A minibinder for general transcription factor IIE subunit 1

The surface covered by the binder was largely helical, combining a hydrophobic and aromatic patch, a nearby acidic edge and the C-terminal end of the domain. It belonged to the HTH TFE/IIEalpha-type domain of general transcription factor IIE subunit 1 from Dictyostelium discoideum. All structures and binding outcomes described here were predicted by computation, not measured.

The target sequence was: LDDLVKMVIRAFYPDEYAVIIDGLLREKKRIKDEDLALRLRIQQKYVRKILMDLKGDSMVKSSDVKVEAKGPNERGSTHLLWYIDYKHII

The starting binder, of 70 residues, was: SSLSRARRREARKELNSLNLEIGKEYVENPDKEKVYKKYGPLNPLVKEFLEIFSAMSDEEKKEAIELLSN

In silico complex, binder last:
């Protein structure tokens, strides 16, 4: 199944996009763009830009993870976890 | 751009529909040359799909057909 995903990304997208998809396929769980960038040794800004473009094409999805504030008067934050959208990519 | 995105999405949908047809036919009659003759002129990616699909286990083939059907 992952080989079909690799075929699709290479047929329709530049090599930089295939690198991001290959990185997601290696992960066993949903991953933050920050962590994916570290693993690929690519700047986070580039990884996020590509992930956003892929999300617009229904190739990947993001899910929200809320991190509550640990201190008083500190705002909580939302982090995006990224993963392959198998239902729409294939 | 949004035009480029829409074109890619339609091209993916067309490929997926063709791959579903190929997958169903290959499961019934696993004959690569017959599939290449019939479907190869329609899309150059047919050969690559068939090589990947034919290498799958029976369970993986079933999963791929289910995903392509949705």
């Amino acid at each position: 199944l992952d080989d079909l995903v690799k075929m699709v990304i290479r047929a329709f997208y530049p090599d930089e996009y295939a690198v991001i998809i290959d990185g997601l396929l290696r992960e066993k769980k949903r991953i933050k763009d920050e962590d994916l960038a570290l693993r690929l040794r690519i700047q986070q800004k580039y990884v996020r830009k590509i992930l956003m473009d892929l999300k617009g094409d229904s190739m990947v999805k993001s899910s929200d993870v809320k991190v509550e504030a640990k201190g008083p008067n500190e705002r909580g934050s939302t982090h995006l976890l990224w993963y392959i959208d198998y239902k729409h990519i294939i | 751009s949004s035009l480029s995105r829409a074109r890619r999405r339609e091209a993916r949908k067309e490929l997926n529909s063709l791959n579903l047809e190929i997958g169903k036919e290959y499961v019934e009659n696993p004959d690569k040359e017959k599939v290449y003759k019939k479907y190869g002129p329609l899309n150059p990616l047919v050969k690559e799909f068939l090589e990947i699909f034919s290498a799958m286990s029976d369970e993986e083939k079933k999963e791929a057909i289910e995903l392509l059907s949705n």

Each variant was made from the best design so far, called the template.

The binder was first changed by N16K and A64V, and a large enhancement of binding was predicted. In binder helix 4, Ala64 had only grazed target Leu4, whereas the larger valine packed against it. In helix 1, Lys16 gave up the asparagine's hydrogen bond to the backbone of target Ile90, while binder Arg12 gained one to that of target His88. Fuller hydrophobic packing may have helped, although the replacements were not separated. This variant became the template.

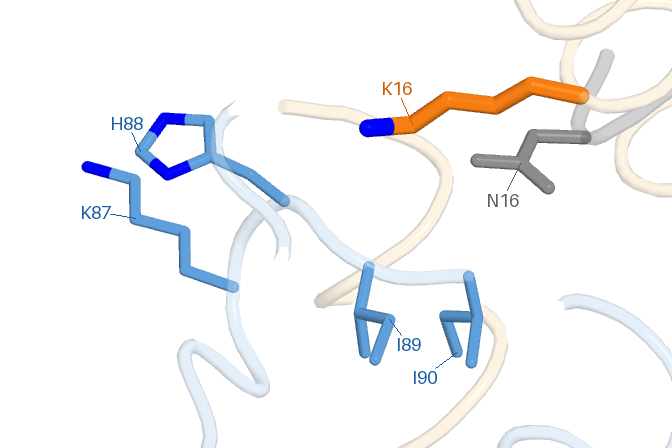
N16K beside target Lys87, His88 and Ile90, with the old side chain in gray, the new one in orange and target residues in blue. Throughout, dashed lines are the polar contacts of just the one model drawn; some don't hold up in repeat predictions, and the text doesn't count them.

Predicted binding after S2N and R12I was on par with that of the template, which was retained. Binder position 2 made no stable contact in either form. Ile12 kept the arginine's packing against target Phe12 but lost its contact with target Met59 and its hydrogen bonds to the backbone of target Asp57, His88 and Ile89. Nonpolar contact with the ring may have sufficed here.

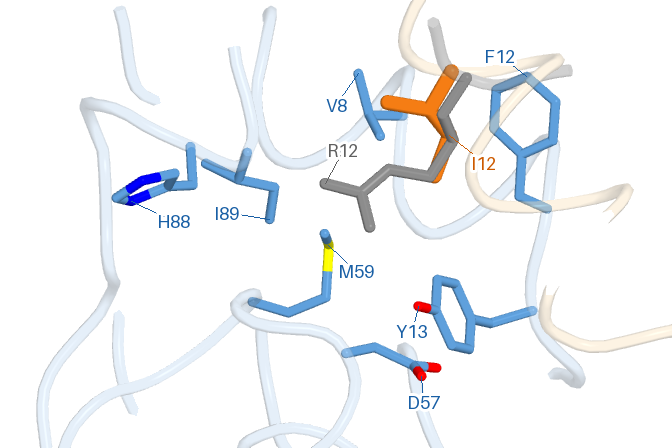
R12I with target Phe12, Asp57, Met59 and His88.

R5S with F49S was expected to weaken the complex greatly. Binder Arg5 had formed salt bridges with target Asp53 and Asp57, whereas serine offered only a hydrogen bond to the latter. In helix 3, binder Phe49 had covered target Leu4 and Met7, and Ser49 scarcely reached the methionine. The loss of charge pairing, of hydrophobic burial or of both could have been responsible.

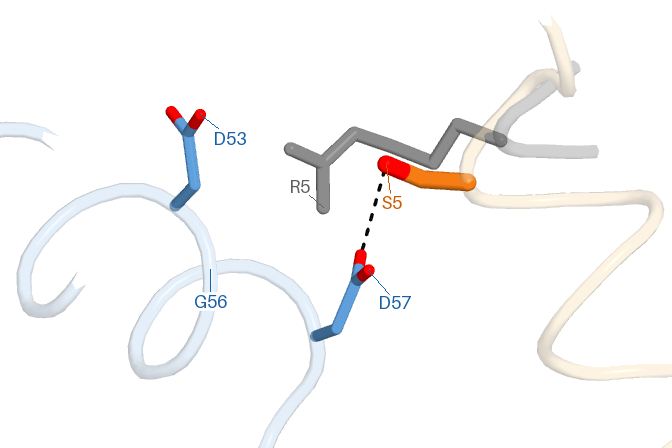
R5S with target Asp53, Gly56 and Asp57.

The combination of R8V, N19I, E48I and E63M probably impaired binding, according to the prediction. Binder Val8 still lay against target Phe12 and Tyr13, but lacked the arginine's hydrogen bond to that tyrosine and its salt bridge with target Asp57. Binder Ile48 preserved contact with target Met7, binder Met63 settled against target Leu1, and binder Ile19 only brushed target Ile90. The added nonpolar surface apparently did not make up for the lost polar contacts.

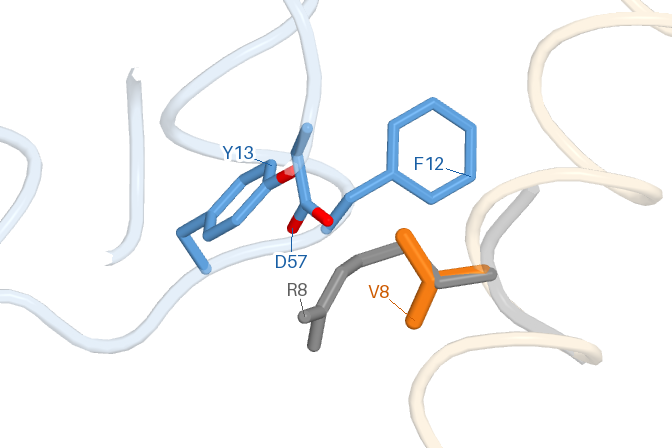
R8V with target Phe12, Tyr13 and Asp57.

Bearing S1Y, R8H, R12D and K16L, the binder was predicted to hold the target far less strongly. It could not be placed reliably, so no new contacts could be assigned. Helix 1 had lost three positive side chains and acquired a negative one, which plausibly suited the surroundings of target Asp57 poorly.

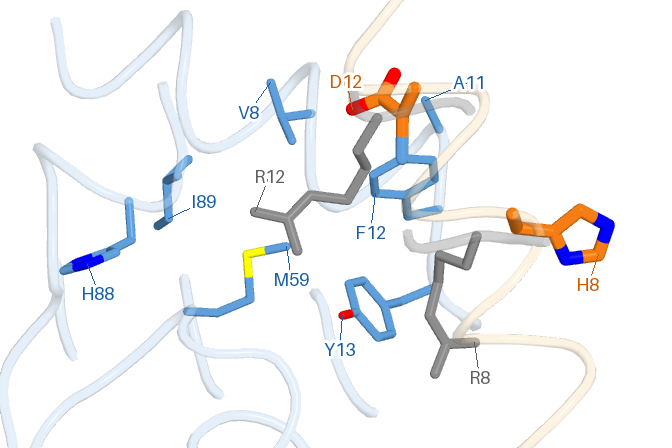
R12D and R8H with target Phe12, Tyr13, Met59 and His88.

The binder was next changed by R12I alone, with no net effect on predicted binding. Isoleucine again rested on target Phe12 without the arginine's hydrogen bonds to the target backbone, and binder Leu45 also reached the ring. Those bonds thus appeared dispensable when isoleucine took over the position. The template stayed as it was.

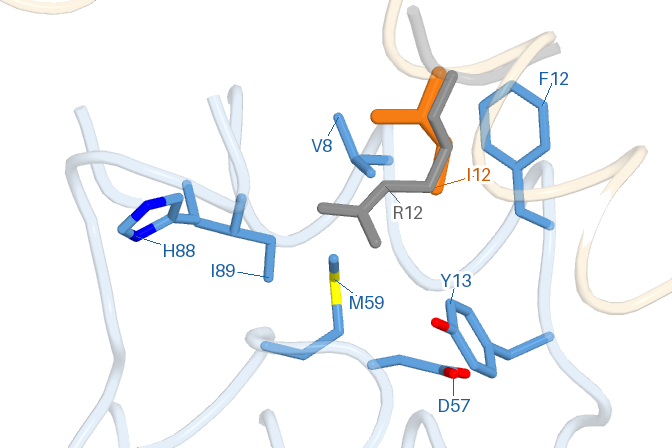
R12I with target Val8, Phe12, Tyr13 and Met59.

Computed binding after R12Y and K16E was far worse than that of the template. Binder Tyr12 packed against target Val8, Phe12 and Ile90 and bonded to the C-terminal backbone, while binder Glu16, like the lysine before it, made only marginal contact. These contacts did not readily explain the decline. A carboxylate may have been unfavorable near the target's backbone carbonyls, or the bulky tyrosine may have shifted the helix, as binder Ala11 lost its contact with target Phe12.

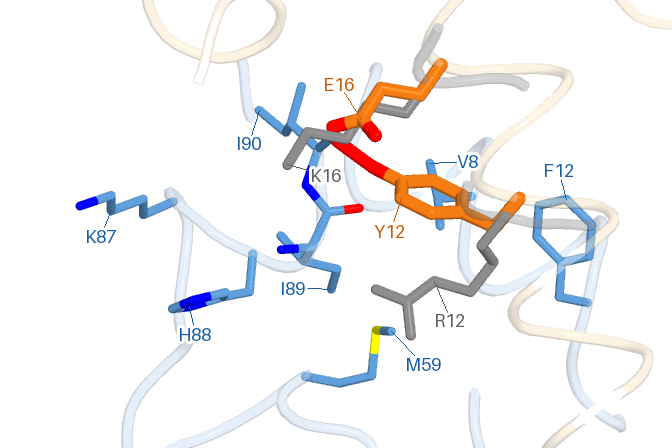
R12Y and K16E with target Val8, Phe12, Ile89 and Ile90.

Together, R12I, N19K, N43H and E66R were expected to strengthen the complex. Binder Asn19 had merely skimmed target Met7, but the longer Lys19 donated a hydrogen bond to the backbone of target Ile90. Binder His43 and Arg66 had no persistent partners, and R12I alone had been neutral. Lys19 was therefore the likeliest contributor, though this variant did not isolate it. All four replacements were carried into the new template.

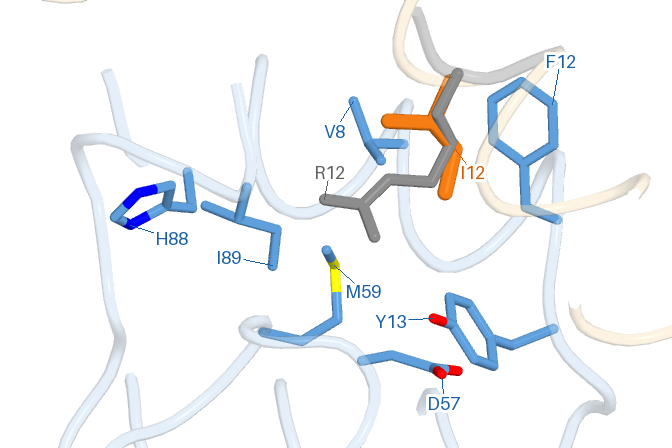
R12I with target Phe12, Tyr13, Asp57 and Ile89.

S2N, K19V, E51D and N70Q probably impaired binding, as modelled. Binder Val19 could not form the lysine's hydrogen bond to target Ile90 and had no lasting contact, although binder Lys16 now bonded to that residue. Binder Gln70 touched target Lys87 more lightly than asparagine had, and binder positions 2 and 51 remained off the interface. Loss of the lysine was a plausible cause.

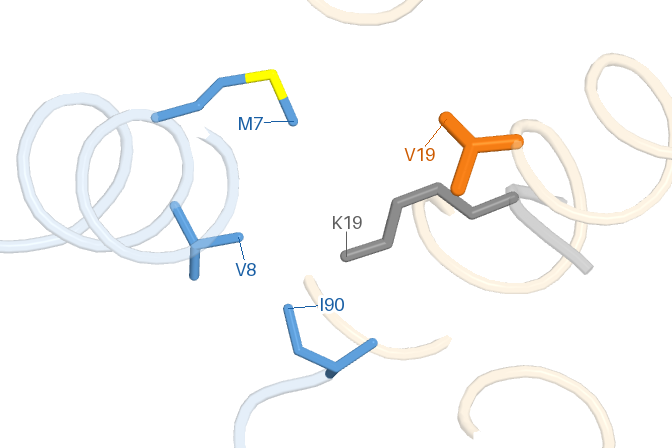
K19V with target Met7, Val8 and Ile90.

Bearing only K19L, the binder was predicted to bind far less strongly. Leucine exchanged the bond to target Ile90 for a glancing contact with target Met7, and binder Leu45 and Ile52 lost their packing against target Ala11 and Met7, respectively. This single replacement showed that the template depended on Lys19, presumably because a long side chain with a charged tip suited the exposed backbone at the end of the domain.

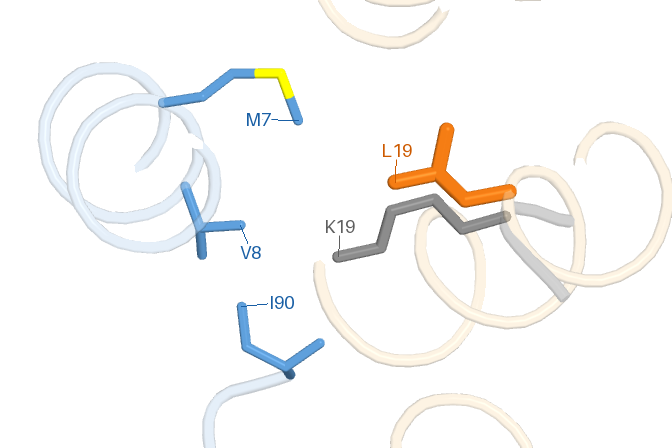
K19L with target Met7, Val8 and Ile90.

The binder was then changed by R8Y and R9H, and a large impairment of predicted binding followed. Both arginines had formed salt bridges with target Asp57. Binder Tyr8 kept the packing against target Phe12 and Tyr13 and bonded to the backbone of the former, while binder His9 hydrogen-bonded to the aspartate. Even with new contacts from the binder's N-terminus, these largely neutral groups seemed poor substitutes for charge pairing.

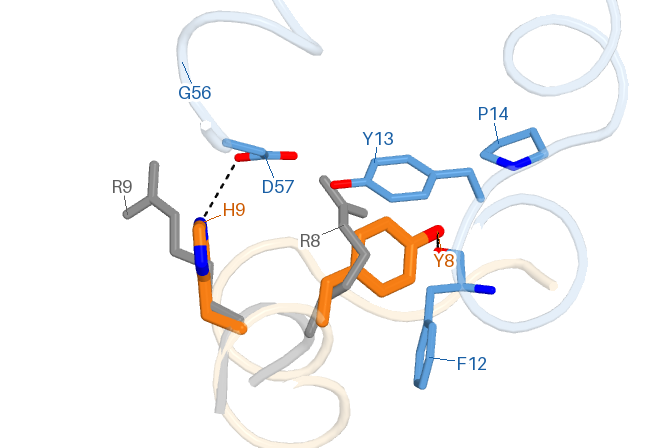
R8Y and R9H with target Phe12, Tyr13, Gly56 and Asp57.

Modelled binding after I12R, E60D, R66K and N70Q was worse than that of the template. The restored Arg12 of the binder bonded to the backbone of target Asp57 and His88, but binder Lys16 and Leu67 both lost contacts with target Lys87. Binder Asp60 gave up a faint contact with target Leu1, and the other two replacements altered little. Arg12 may have competed with Lys16 for neighboring backbone, although the cause was not isolated.

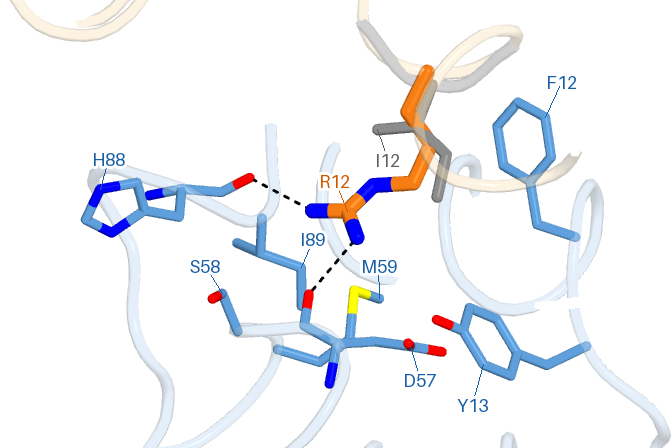
I12R with target Phe12, Asp57 and His88.

K16R was expected to strengthen the complex slightly. The binder's lysine had bonded to the backbone of target Lys87, and arginine reached that of target His88 as well. Binder Arg5 also regained a hydrogen bond to the backbone of target Gly56. The broad guanidinium group probably spanned adjacent carbonyls better while preserving the charge. This variant became the template.

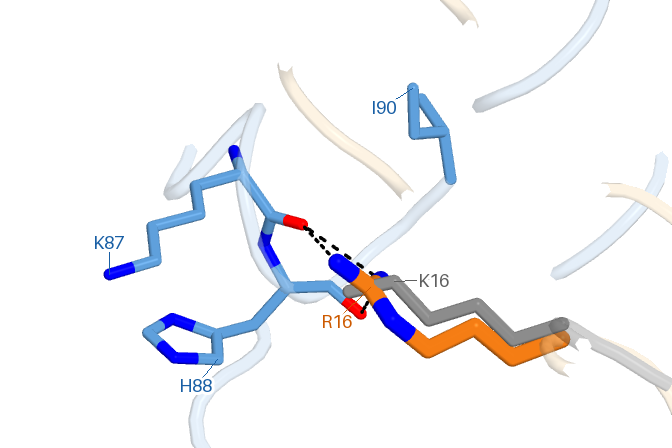
K16R with target Lys87, His88 and Ile90.

R9K with E48V probably made no difference to predicted binding, and neither was kept. Binder Lys9 maintained the salt bridge with target Asp57 and the bond to the backbone of target Gly56. Binder Val48 lay against target Met7 as glutamate had. Each replacement appeared to preserve the useful feature of its position, positive charge in one case and a packing surface in the other.

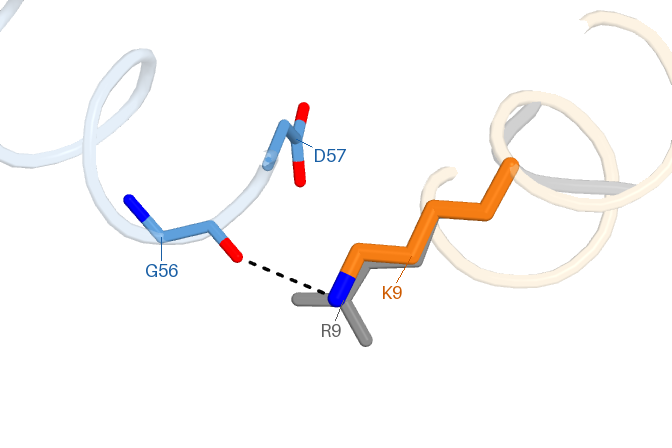
R9K with target Gly56 and Asp57.

Bearing R8K, A11M, R16Q and I52E, the binder was computed to bind far less strongly. No dependable arrangement of the complex emerged, so the cause remained uncertain. Binder Ile52 had packed against target Asp3, Leu4 and Met7, where glutamate would face both a like charge and a nonpolar surface. Crowding of target Phe12 by binder Met11, or the removal of either arginine, could also have contributed.

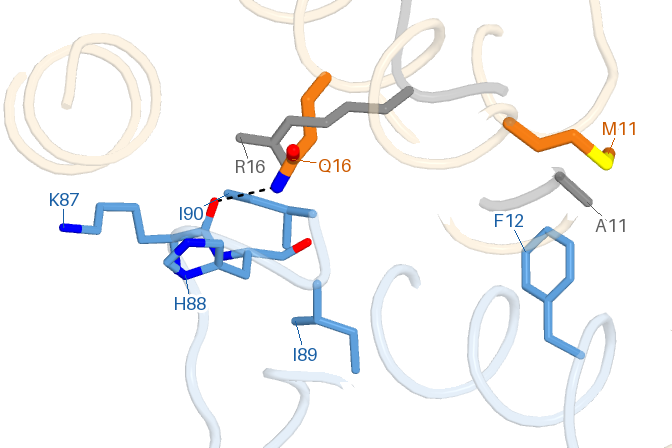
R16Q and A11M with target Phe12, Lys87 and His88.

When the binder was changed by L67W and N70Q, the predicted consequence was impaired binding. Binder Trp67 met target Leu1, Tyr86, Lys87 and Ile90, just as leucine had, and binder Gln70 added a hydrogen bond to target Lys87. The local contacts did not account for the result. Binder Leu45 lost its packing against target Ala11, perhaps because the large indole altered the overall fit.

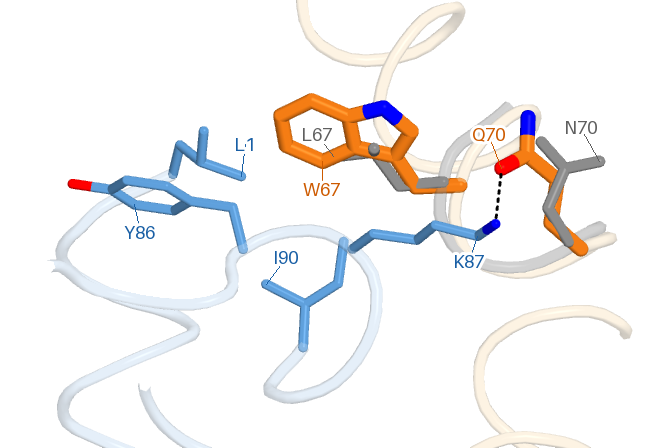
L67W and N70Q with target Leu1, Tyr86, Lys87 and Ile90.

Predicted binding after N70K was about equal to that of the template, which remained in place. Lysine rested against target Lys87 much as asparagine had. At the binder's terminus, the like charges could presumably point apart into solvent.

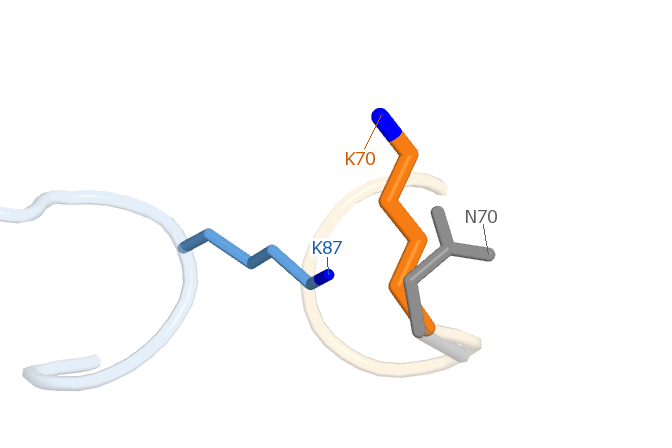
N70K with target Lys87.

A11G was expected to leave the strength of the complex essentially unchanged, and it was not adopted. Removing the methyl group of binder Ala11 left only slight contact with target Phe12. The neighboring Arg8, Ile12 and Leu15 of the binder probably covered the ring adequately.

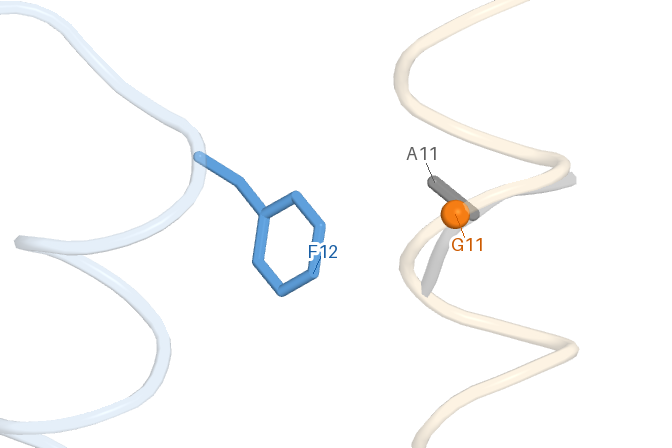
A11G with target Phe12.

The best design overall was the template established by K16R, which differed from the start by R12I, N16R, N19K, N43H, A64V and E66R. Its predicted binding was far better than that of the starting binder, although its interface was modelled with only moderate confidence.

Its sequence was: SSLSRARRREAIKELRSLKLEIGKEYVENPDKEKVYKKYGPLHPLVKEFLEIFSAMSDEEKKEVIRLLSN

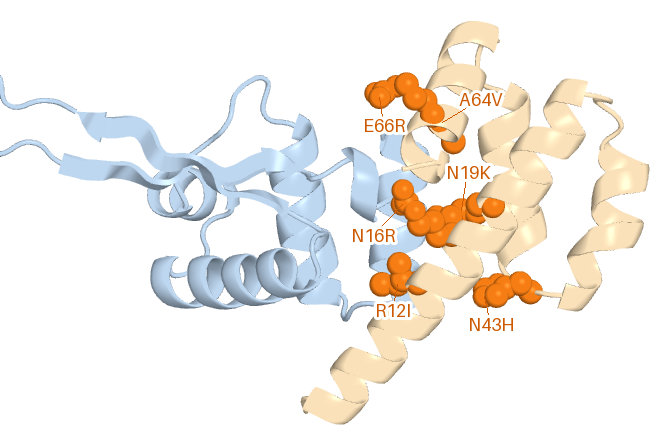
The whole final complex, with the target in pale blue, the binder in pale orange and the side chains that differ from the start as orange spheres.

The predictions favored a binder with positive side chains on both flanks of a hydrophobic center. Binder Arg5, Arg8 and Arg9 engaged the acidic edge around target Asp57, with lysine tolerated at position 9. Binder Arg16 and Lys19 donated hydrogen bonds to the backbone of target Lys87, His88 and Ile90. Single replacements supported lysine over leucine at position 19 strongly, and arginine over lysine at position 16 slightly.

In the center, the favored design placed Ile12 and Leu15 against target Phe12, and Leu45, Phe49, Ile52, Met56 and Val64 along target Leu4, Met7 and Ala11. Binder Leu67 and Leu68 covered target Ile90. Binder positions 11, 48 and 70 allowed some variation. The changes to avoid, mostly inferred from combined replacements, were loss of positive charge at binder positions 5, 8, 9, 16 and 19, acidic groups at 12, 16 or 52, a small polar residue at 49, and added bulk at 67.